# A helical minibinder against a carboxypeptidase regulatory-like domain

The starting design, a 64-residue minibinder, laid two helices against a carboxypeptidase regulatory-like domain-containing protein from Flavobacteriaceae. All structures and binding outcomes here were predicted by a computer model, and none was measured.

Target sequence: MTGNKTITIAVLLVTLSSCISRLEQHALYGTVVNMQKHPIANCTIGETTTDSSGYFYLPEKRYNQFLLSELFIMEAPPIAYNIPVKKEGYKTTYISFINPRGGGTKKGASRNLDTIYLKKKINYRTNE

Starting binder: QSFEEVQRKYRNEYYFQYGLAFLQGGSEEALKRLRKFRENYIRFMEEFMKKQQEEDDEEDEEEQ

Predicted starting complex, target first:
């Protein structure tokens, strides 16, 4: 009797303190170029920038949730992201994603964006 | 208020509302509230994304 209660209490404590993680944002990678297909270095994509070849890699983001709060969930909360791709002199474009069914628990989710094209801003002056 | 901060707040509220629905025995009313909350969350995210793009497109030339 005492051993069974001890095991039951131990299982409960582990369950209450345990966490799972879910996908919040894919790992994103690709190349940023201008309209002439020349790479754009030092372009900002979230927390990362493109290298001299225009390549970037933005690591996967996940969020943690207590296992107890997950035990009864039948539908994960939706996830979305809208990441600006910015470079001075260029129009900002966005990497967008929405999954109404939420983020999965499997690690290593990624999206190959292949090539992102940035257009230069149009500058003109009405008084000159 | 960043997109990530708003999403985090909606996600936390989602888990809270789910817990309430469970404590109410999964009643039809509780499940309807949860589904409506999901729909509002998705709509808000889509509108937020659209608004950001529209703000960046202020300088776009008028279409002929």
């Amino acid at each position: 009797m005492t051993g069974n209660k001890t095991i039951t209490i131990a299982v409960l404590l582990v369950t209450l303190s345990s966490c799972i993680s879910r996908l919040e944002q894919h790992a994103l990678y690709g190349t940023v170029v201008n309209m002439q297909k020349h790479p754009i270095a030092n372009c900002t994509i979230g927390e990362t920038t493109t290298d001299s070849s225009g390549y970037f890699y933005l690591p996967e983001k996940r969020y943690n949730q207590f296992l107890l709060s997950e035990l009864f969930i039948m539908e994960a909360p939706p996830i979305a992201y809208n990441i600006p791709v910015k470079k001075e002199g260029y129009k900002t474009t966005y990497i967008s994603f929405i999954n109404p069914r939420g983020g999965g628990t499997k690690k290593g989710a990624s999206r190959n964006l292949d090539t992102i094209y940035l257009k230069k801003k149009i500058n003109y002056r009405t008084n000159e | 208020q960043s997109f990530e901060e708003v999403q985090r707040k909606y996600r936390n509220e989602y888990y809270f509302q789910y817990g309430l629905a469970f404590l109410q025995g999964g009643s039809e009313e509780a499940l309807k509230r949860l589904r409506k909350f999901r729909e509002n969350y998705i709509r808000f995210m889509e509108e937020f994304m659209k608004k950001q793009q529209e703000e960046d497109d202020e300088e776009d030339e008028e279409e002929q």

Helix 1 ran from the target's Ala80, past Glu24 and Tyr63, to a loop bearing Phe72. Helix 2 crossed the target's Pro78 and continued over the strands carrying Asn82, Ile98 and Tyr94. Each variant was built on the incumbent, the best design so far, and compared with it.

## The central interface and the helix ends

In R11Y + Y41F, the binder gave up Arg11, which formed a salt bridge with target Glu24, and Tyr41, which hydrogen-bonded to the backbone of target Pro78. Predicted affinity fell. Tyr11 bonded to that backbone instead, Phe41 merely rested on the proline, and the pose shifted. Binder Tyr14 and Tyr15 each lost a hydrogen bond, so the cost may have come from the wider rearrangement.

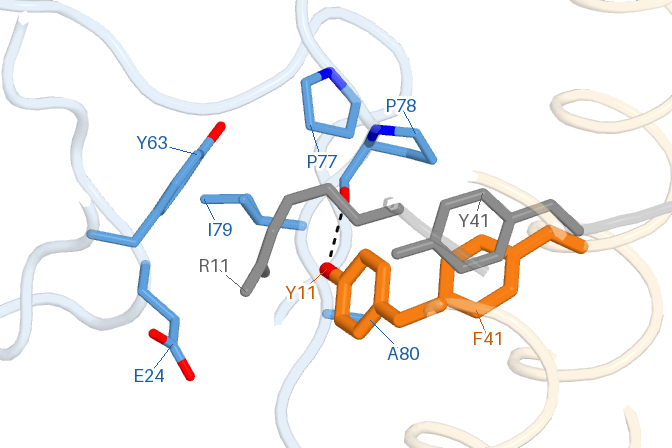
R11Y + Y41F near target Glu24, Tyr63 and Pro78, with old side chains gray, new ones orange and target residues blue. Only one of the repeated predictions is pictured each time, with dashes for its possible hydrogen bonds; only those that persist from model to model count as bonds in the text.

Y15L + M49W replaced a tyrosine hydrogen-bonded to target Tyr63 and Glu70, and a methionine lying across target Ala80, Tyr81, Asn82 and Ile98. By the model, this variant was far less likely to bind, and no reliable pose emerged. Leucine cannot make the tyrosine's bonds, and a rigid indole may not fit where methionine could bend.

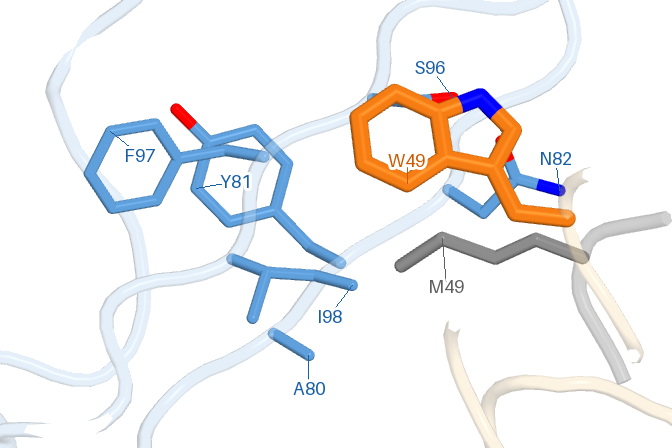
M49W beside target Ala80, Tyr81, Asn82 and Ile98.

R11Y + Y18N again removed Arg11, this time with Tyr18, which lay against target residues Phe72 to Met74 and bonded to their backbone. Predicted binding was essentially unchanged. Tyr11 kept the packing on target Tyr63 and Pro77, while Asn18 bonded to the backbone of Met74 and Glu75. The arginine's salt bridge therefore seemed dispensable in some settings.

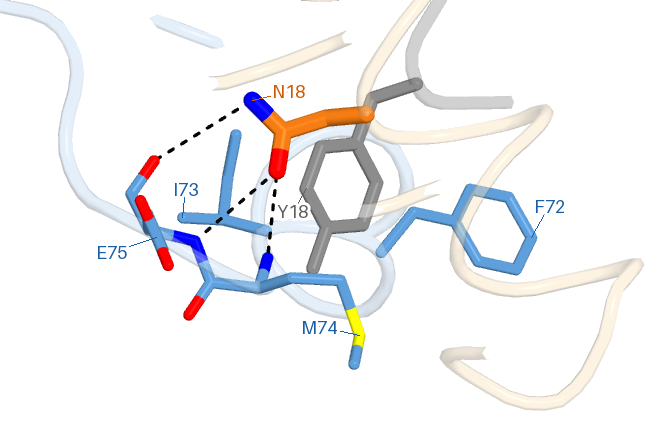
Y18N beside target Phe72, Ile73, Met74 and Glu75.

Y15L + D60Q paired the same leucine replacement with a change at Asp60, which only grazed target Lys91. The model predicted weaker binding. Gln60 reached target Lys121 and Ile122, but Leu15 retained only the packing on Gln65 and Pro77. Both variants with Leu15 had fared poorly, suggesting that the tyrosine's ring and hydroxyl mattered.

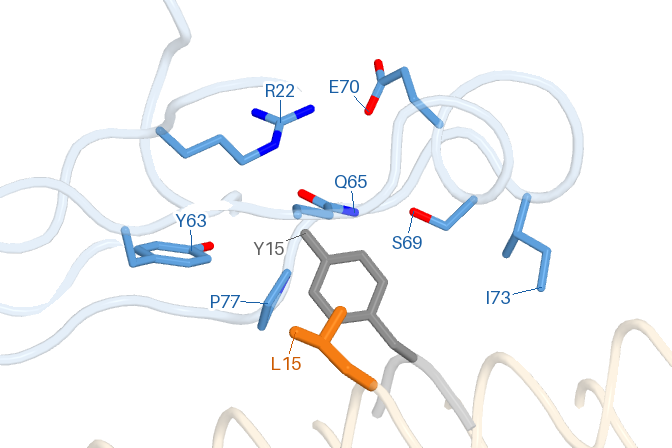
Y15L among target Tyr63, Gln65, Glu70 and Pro77.

F3R + E61W altered both ends of the binder, where Phe3 covered target Ala80 and Tyr81 and Glu61 brushed Ile122. Predicted affinity dropped. Arg3 found no stable partner, and although Trp61 lay against target Lys91 and Lys121, that probably did not repay the lost aromatic packing.

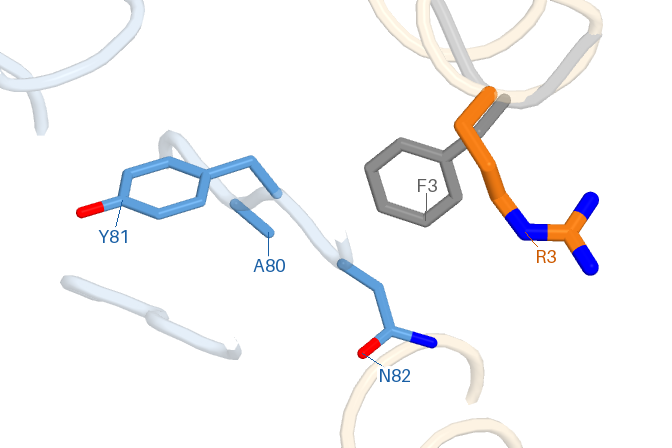
F3R near target Ala80, Tyr81 and Asn82.

## Helix 1 and the Phe72 loop

F22V + G26L changed Phe22, which rested on target Phe72, and Gly26, a loop residue with no lasting target contact. The variant was predicted to bind more tightly and became the incumbent. Val22 still touched Phe72, while Leu26 made no steady contact, so the contacts did not explain the gain.

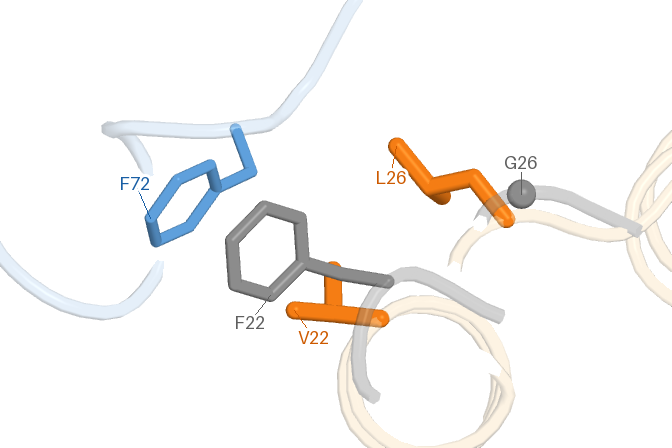
F22V + G26L, with target Phe72.

Y18K + E46K put lysines in place of Tyr18, on the target's Phe72 loop, and Glu46, against target Ile98. Predicted affinity held level. Lys18 formed a salt bridge with target Glu70 and bonded to the backbone of Ser69, Ile73 and Glu75, while Lys46 stayed on Ile98. Binder Tyr15 lost some packing, and gains and losses may have cancelled.

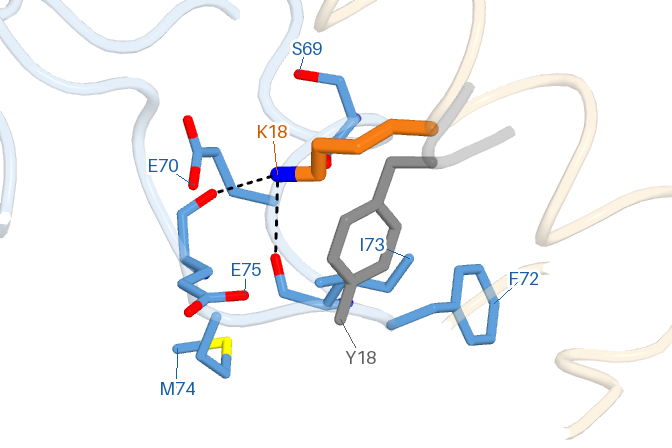
Y18K with target Ser69, Glu70, Ile73 and Glu75.

R11Q + M45F replaced the arginine that touched target Glu24, Tyr63 and Pro77, along with a methionine on target Ala80. Predicted affinity fell sharply. Gln11 reached only Pro77, although binder Arg8 took over the salt bridge, and Phe45 remained on Ala80. Glutamine may have covered too little surface, or the phenyl ring may have fitted badly; the pairing left this unresolved.

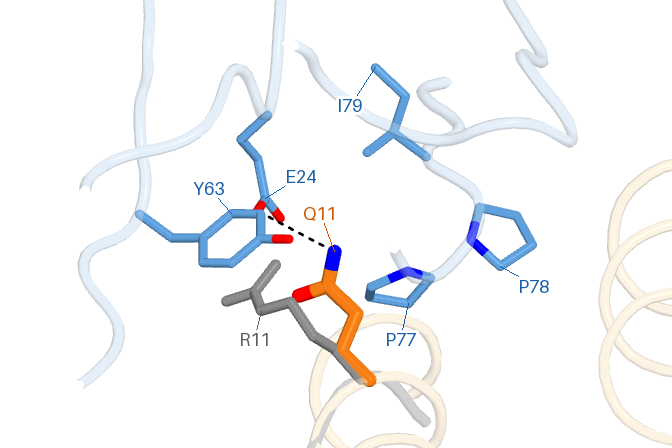
R11Q near target Glu24, Tyr63 and Pro77.

## The Tyr94 patch and the interface edges

D56Y + E63Y removed two binder carboxylates: Asp56, hydrogen-bonded to target Tyr94, and Glu63, paired with target Lys121. The model judged this variant less likely to bind. Tyr56 lay on target Thr92 and Tyr94 without the hydrogen bond, and the tyrosine at binder position 63 only skimmed Ile122 and Asn123. The rings apparently could not make up for the lost polar interactions.

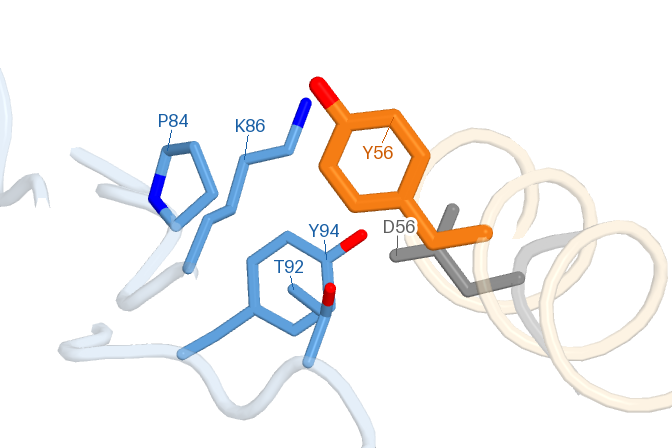
D56Y beside target Thr92 and Tyr94.

V22A + Y41H shrank the binder side chains that met target Phe72 and Pro78. The prediction scarcely moved. Ala22 still reached Phe72, while His41 had no steady contact and binder Glu4 gained a salt bridge with target Lys61. Neither position seemed to need much bulk.

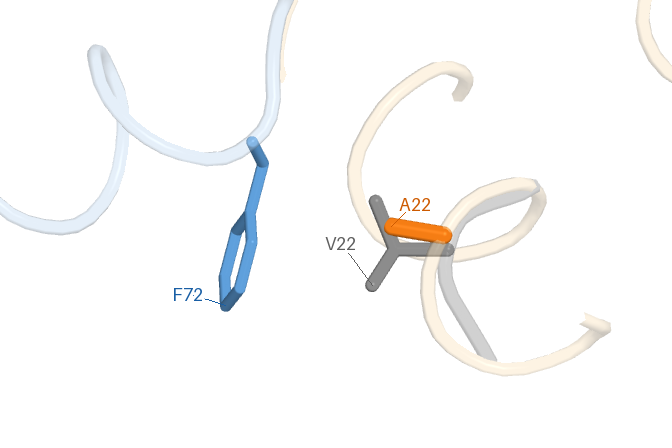
V22A beside target Phe72.

Y41F + D56E removed the hydroxyl bonded to target Pro78 and lengthened the aspartate bonded to target Tyr94. Modelled binding was about as strong as the incumbent's. Phe41 stayed on Pro78, and Glu56 moved to target Thr92. Both hydrogen bonds vanished, which suggested that neither was essential.

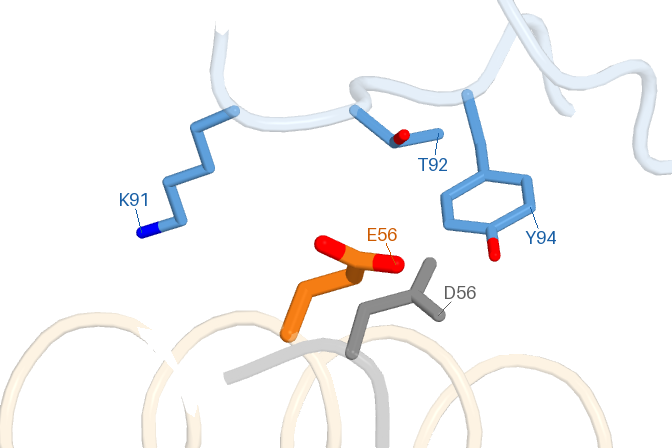
D56E near target Lys91, Thr92 and Tyr94.

Y14W + Q64V changed Tyr14, which touched target Ile73 and Pro77 and bonded to the Glu75 backbone, and the terminal Gln64, against target Ile122 and Tyr124. Predicted affinity neither rose nor fell appreciably. Trp14 preserved the backbone bond and lay along target residues Glu75 to Pro77, while Val64 kept only Tyr124. The indole NH probably stood in for the hydroxyl.

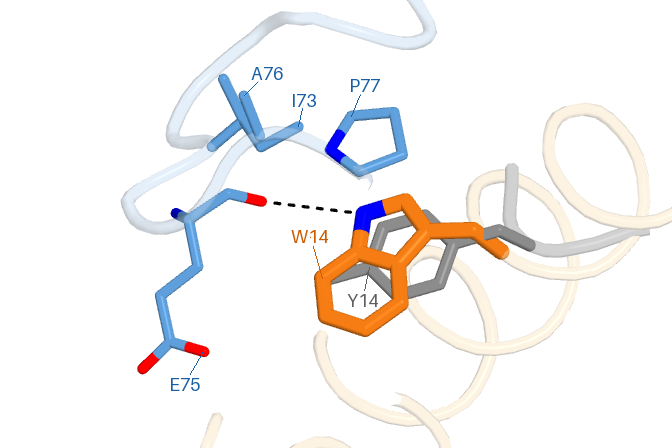
Y14W with target Ile73, Glu75, Ala76 and Pro77.

## Around Glu70, Pro78 and the adjoining strands

Y18K + I42V revisited Tyr18 on the target's Phe72 loop and trimmed Ile42, which sat on target Pro78 and Pro100. Predicted affinity rose, and this variant became the incumbent. Lys18 again joined target Glu70 and the surrounding backbone, and Val42 added a contact with Ile98. An amine suits a site lined by a carboxylate and carbonyl oxygens. Since Y18K had brought no net gain alongside E46K, however, either the valine helped here or Lys46 had hindered there.

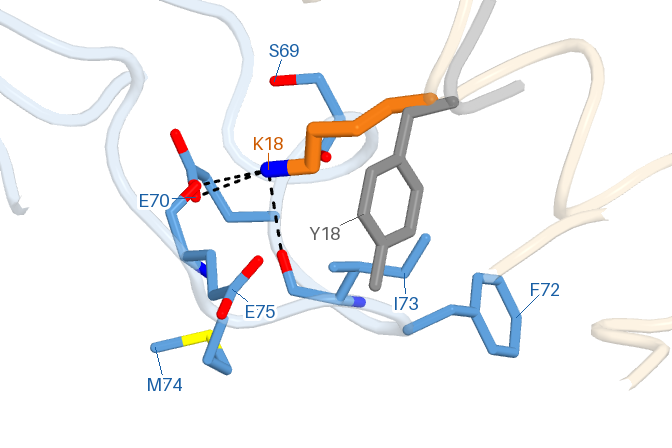
Y18K among target Ser69, Glu70, Phe72, Ile73 and Glu75.

F48L + Q53R replaced Phe48, which had no steady target contact, and Gln53, which leaned on target Tyr94. By the model, binding was about equally likely. Leu48 stayed clear of the target and Arg53 only brushed Tyr94, so the glutamine's packing had probably contributed little.

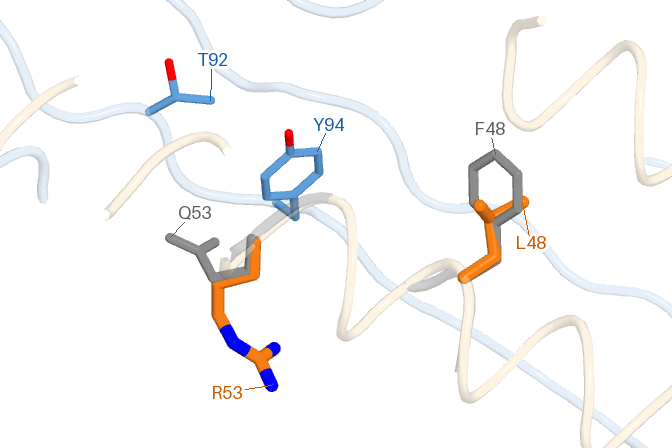
F48L + Q53R, with target Thr92 and Tyr94.

V22I + E46K enlarged the valine on target Phe72 and reversed the charge beside target Ile98. The variant was predicted to bind more weakly. Both new residues kept those partners, but binder Val42 lost Ile98 and Gln7 lost a hydrogen bond to the target's Pro78 backbone. A penalty from Lys46 would fit both variants that carried it, although it was never tested alone.

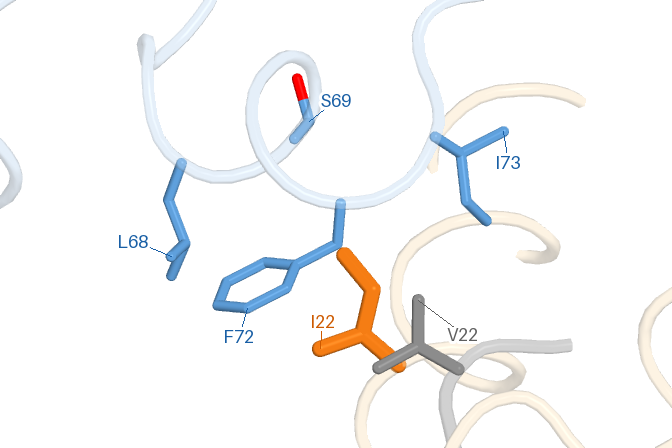
V22I near target Leu68, Ser69, Phe72 and Ile73.

K32E + Y41H changed Lys32, which made no lasting target contact, and Tyr41, still bonded to the backbone of target Pro78. The model predicted tighter binding, making this the incumbent. Glu32 remained off the interface, and His41 rested on Pro78 without the hydrogen bond. Binder Gln7 gained packing on target Ile79, and Met49 on Ser96 and Ile98. The helices may have settled more snugly, but Y41H had given no gain with V22A, so neither replacement could take sole credit.

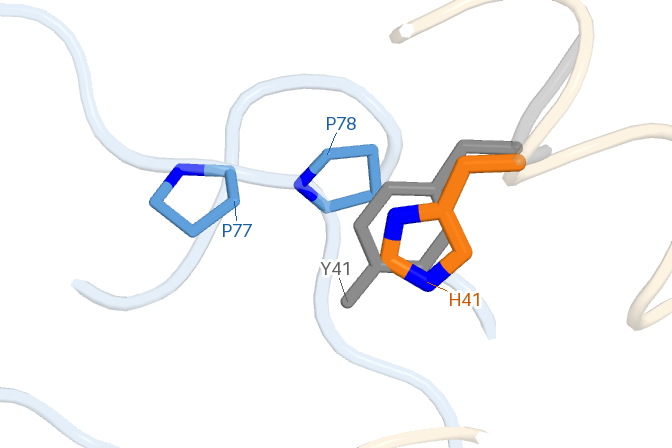
Y41H beside target Pro77 and Pro78.

## The flanks of the helices

F16R + Q17L altered neighboring helix 1 residues, neither in steady contact with the target. Predicted affinity stayed much the same. Arg16 and Leu17 also lay outside the interface, which probably explained the tolerance.

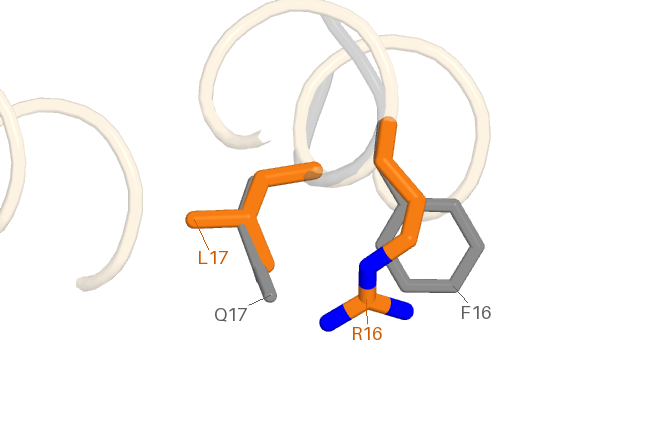
F16R + Q17L, with no target residue close enough to be drawn.

F16R + F44H replaced a phenylalanine on each helix, both without a regular target partner. The model saw little difference in binding. Neither polar substitute engaged the target, suggesting that the pose did not depend on these phenyl rings.

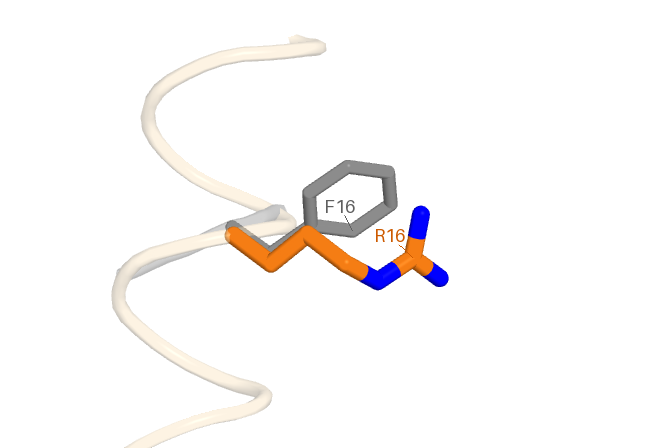
F16R, with no target residue within drawing range.

N40D + F48L changed helix 2 residues that had no stable contact with the target. Predicted binding remained comparable to the incumbent's. Asp40 and Leu48 gained no partners, and binder Glu46 and Met49 slipped off target Ile98 at no evident cost.

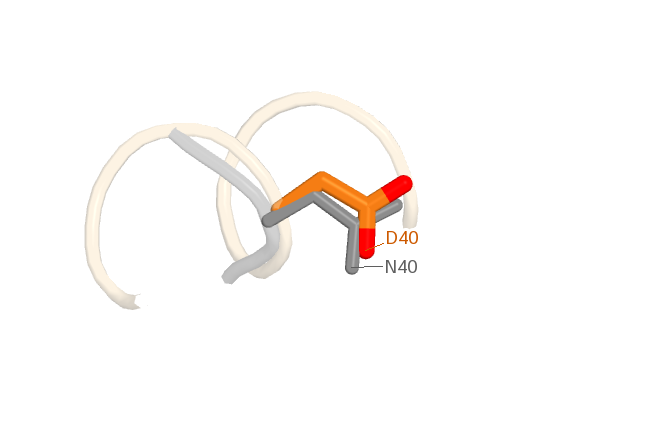
N40D, shown without target residues because none was near enough.

## The assembled interface

The best design overall came from the K32E + Y41H variant and carried Y18K + F22V + G26L + K32E + Y41H + I42V. It was predicted to bind much more tightly than the starting design, with a confidently modelled interface.

Final binder: QSFEEVQRKYRNEYYFQKGLAVLQGLSEEALERLRKFRENHVRFMEEFMKKQQEEDDEEDEEEQ

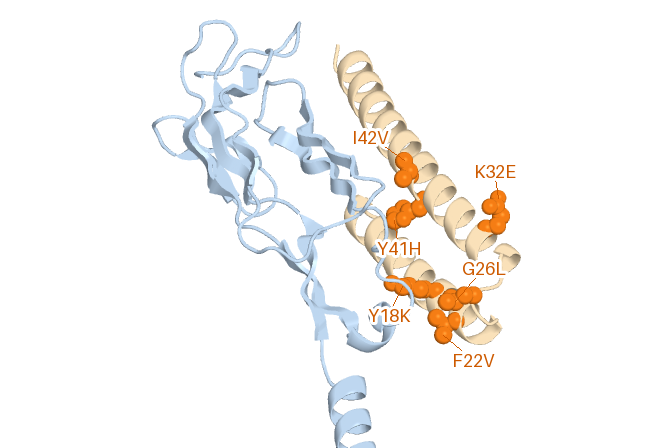
The final complex, with the target pale blue, the binder pale orange and side chains that differ from the start as orange spheres.

Because replacements came in pairs, the preferences at individual positions remained inferences. On helix 1, the predictions favored Phe3 over target Ala80 and Tyr81, and Tyr15 bonded to target Tyr63 and Glu70. Binder position 11 did best with a side chain large enough to cover target Tyr63 and Pro77, most dependably arginine, which also paired with Glu24. Position 14 accepted tyrosine or tryptophan. Lys18 suited the target's Glu70 and nearby carbonyls, and a small hydrophobic residue at position 22 sufficed against Phe72.

On helix 2, the favored design kept Arg38, never varied, paired with target Glu75. It placed the compact His41 and Val42 over target Pro78, and the flexible Met45 and Met49 across Ala80, Asn82 and Ile98. Acidic binder residues at 56, 60 and 63 met target Tyr94 and Lys121, while positions 16, 17, 40, 44 and 48 tolerated change. The predictions argued against leucine at binder position 15 and, less securely, against arginine at 3, glutamine at 11, lysine at 46, and aromatic rings in place of the two methionines or of Asp56 and Glu63.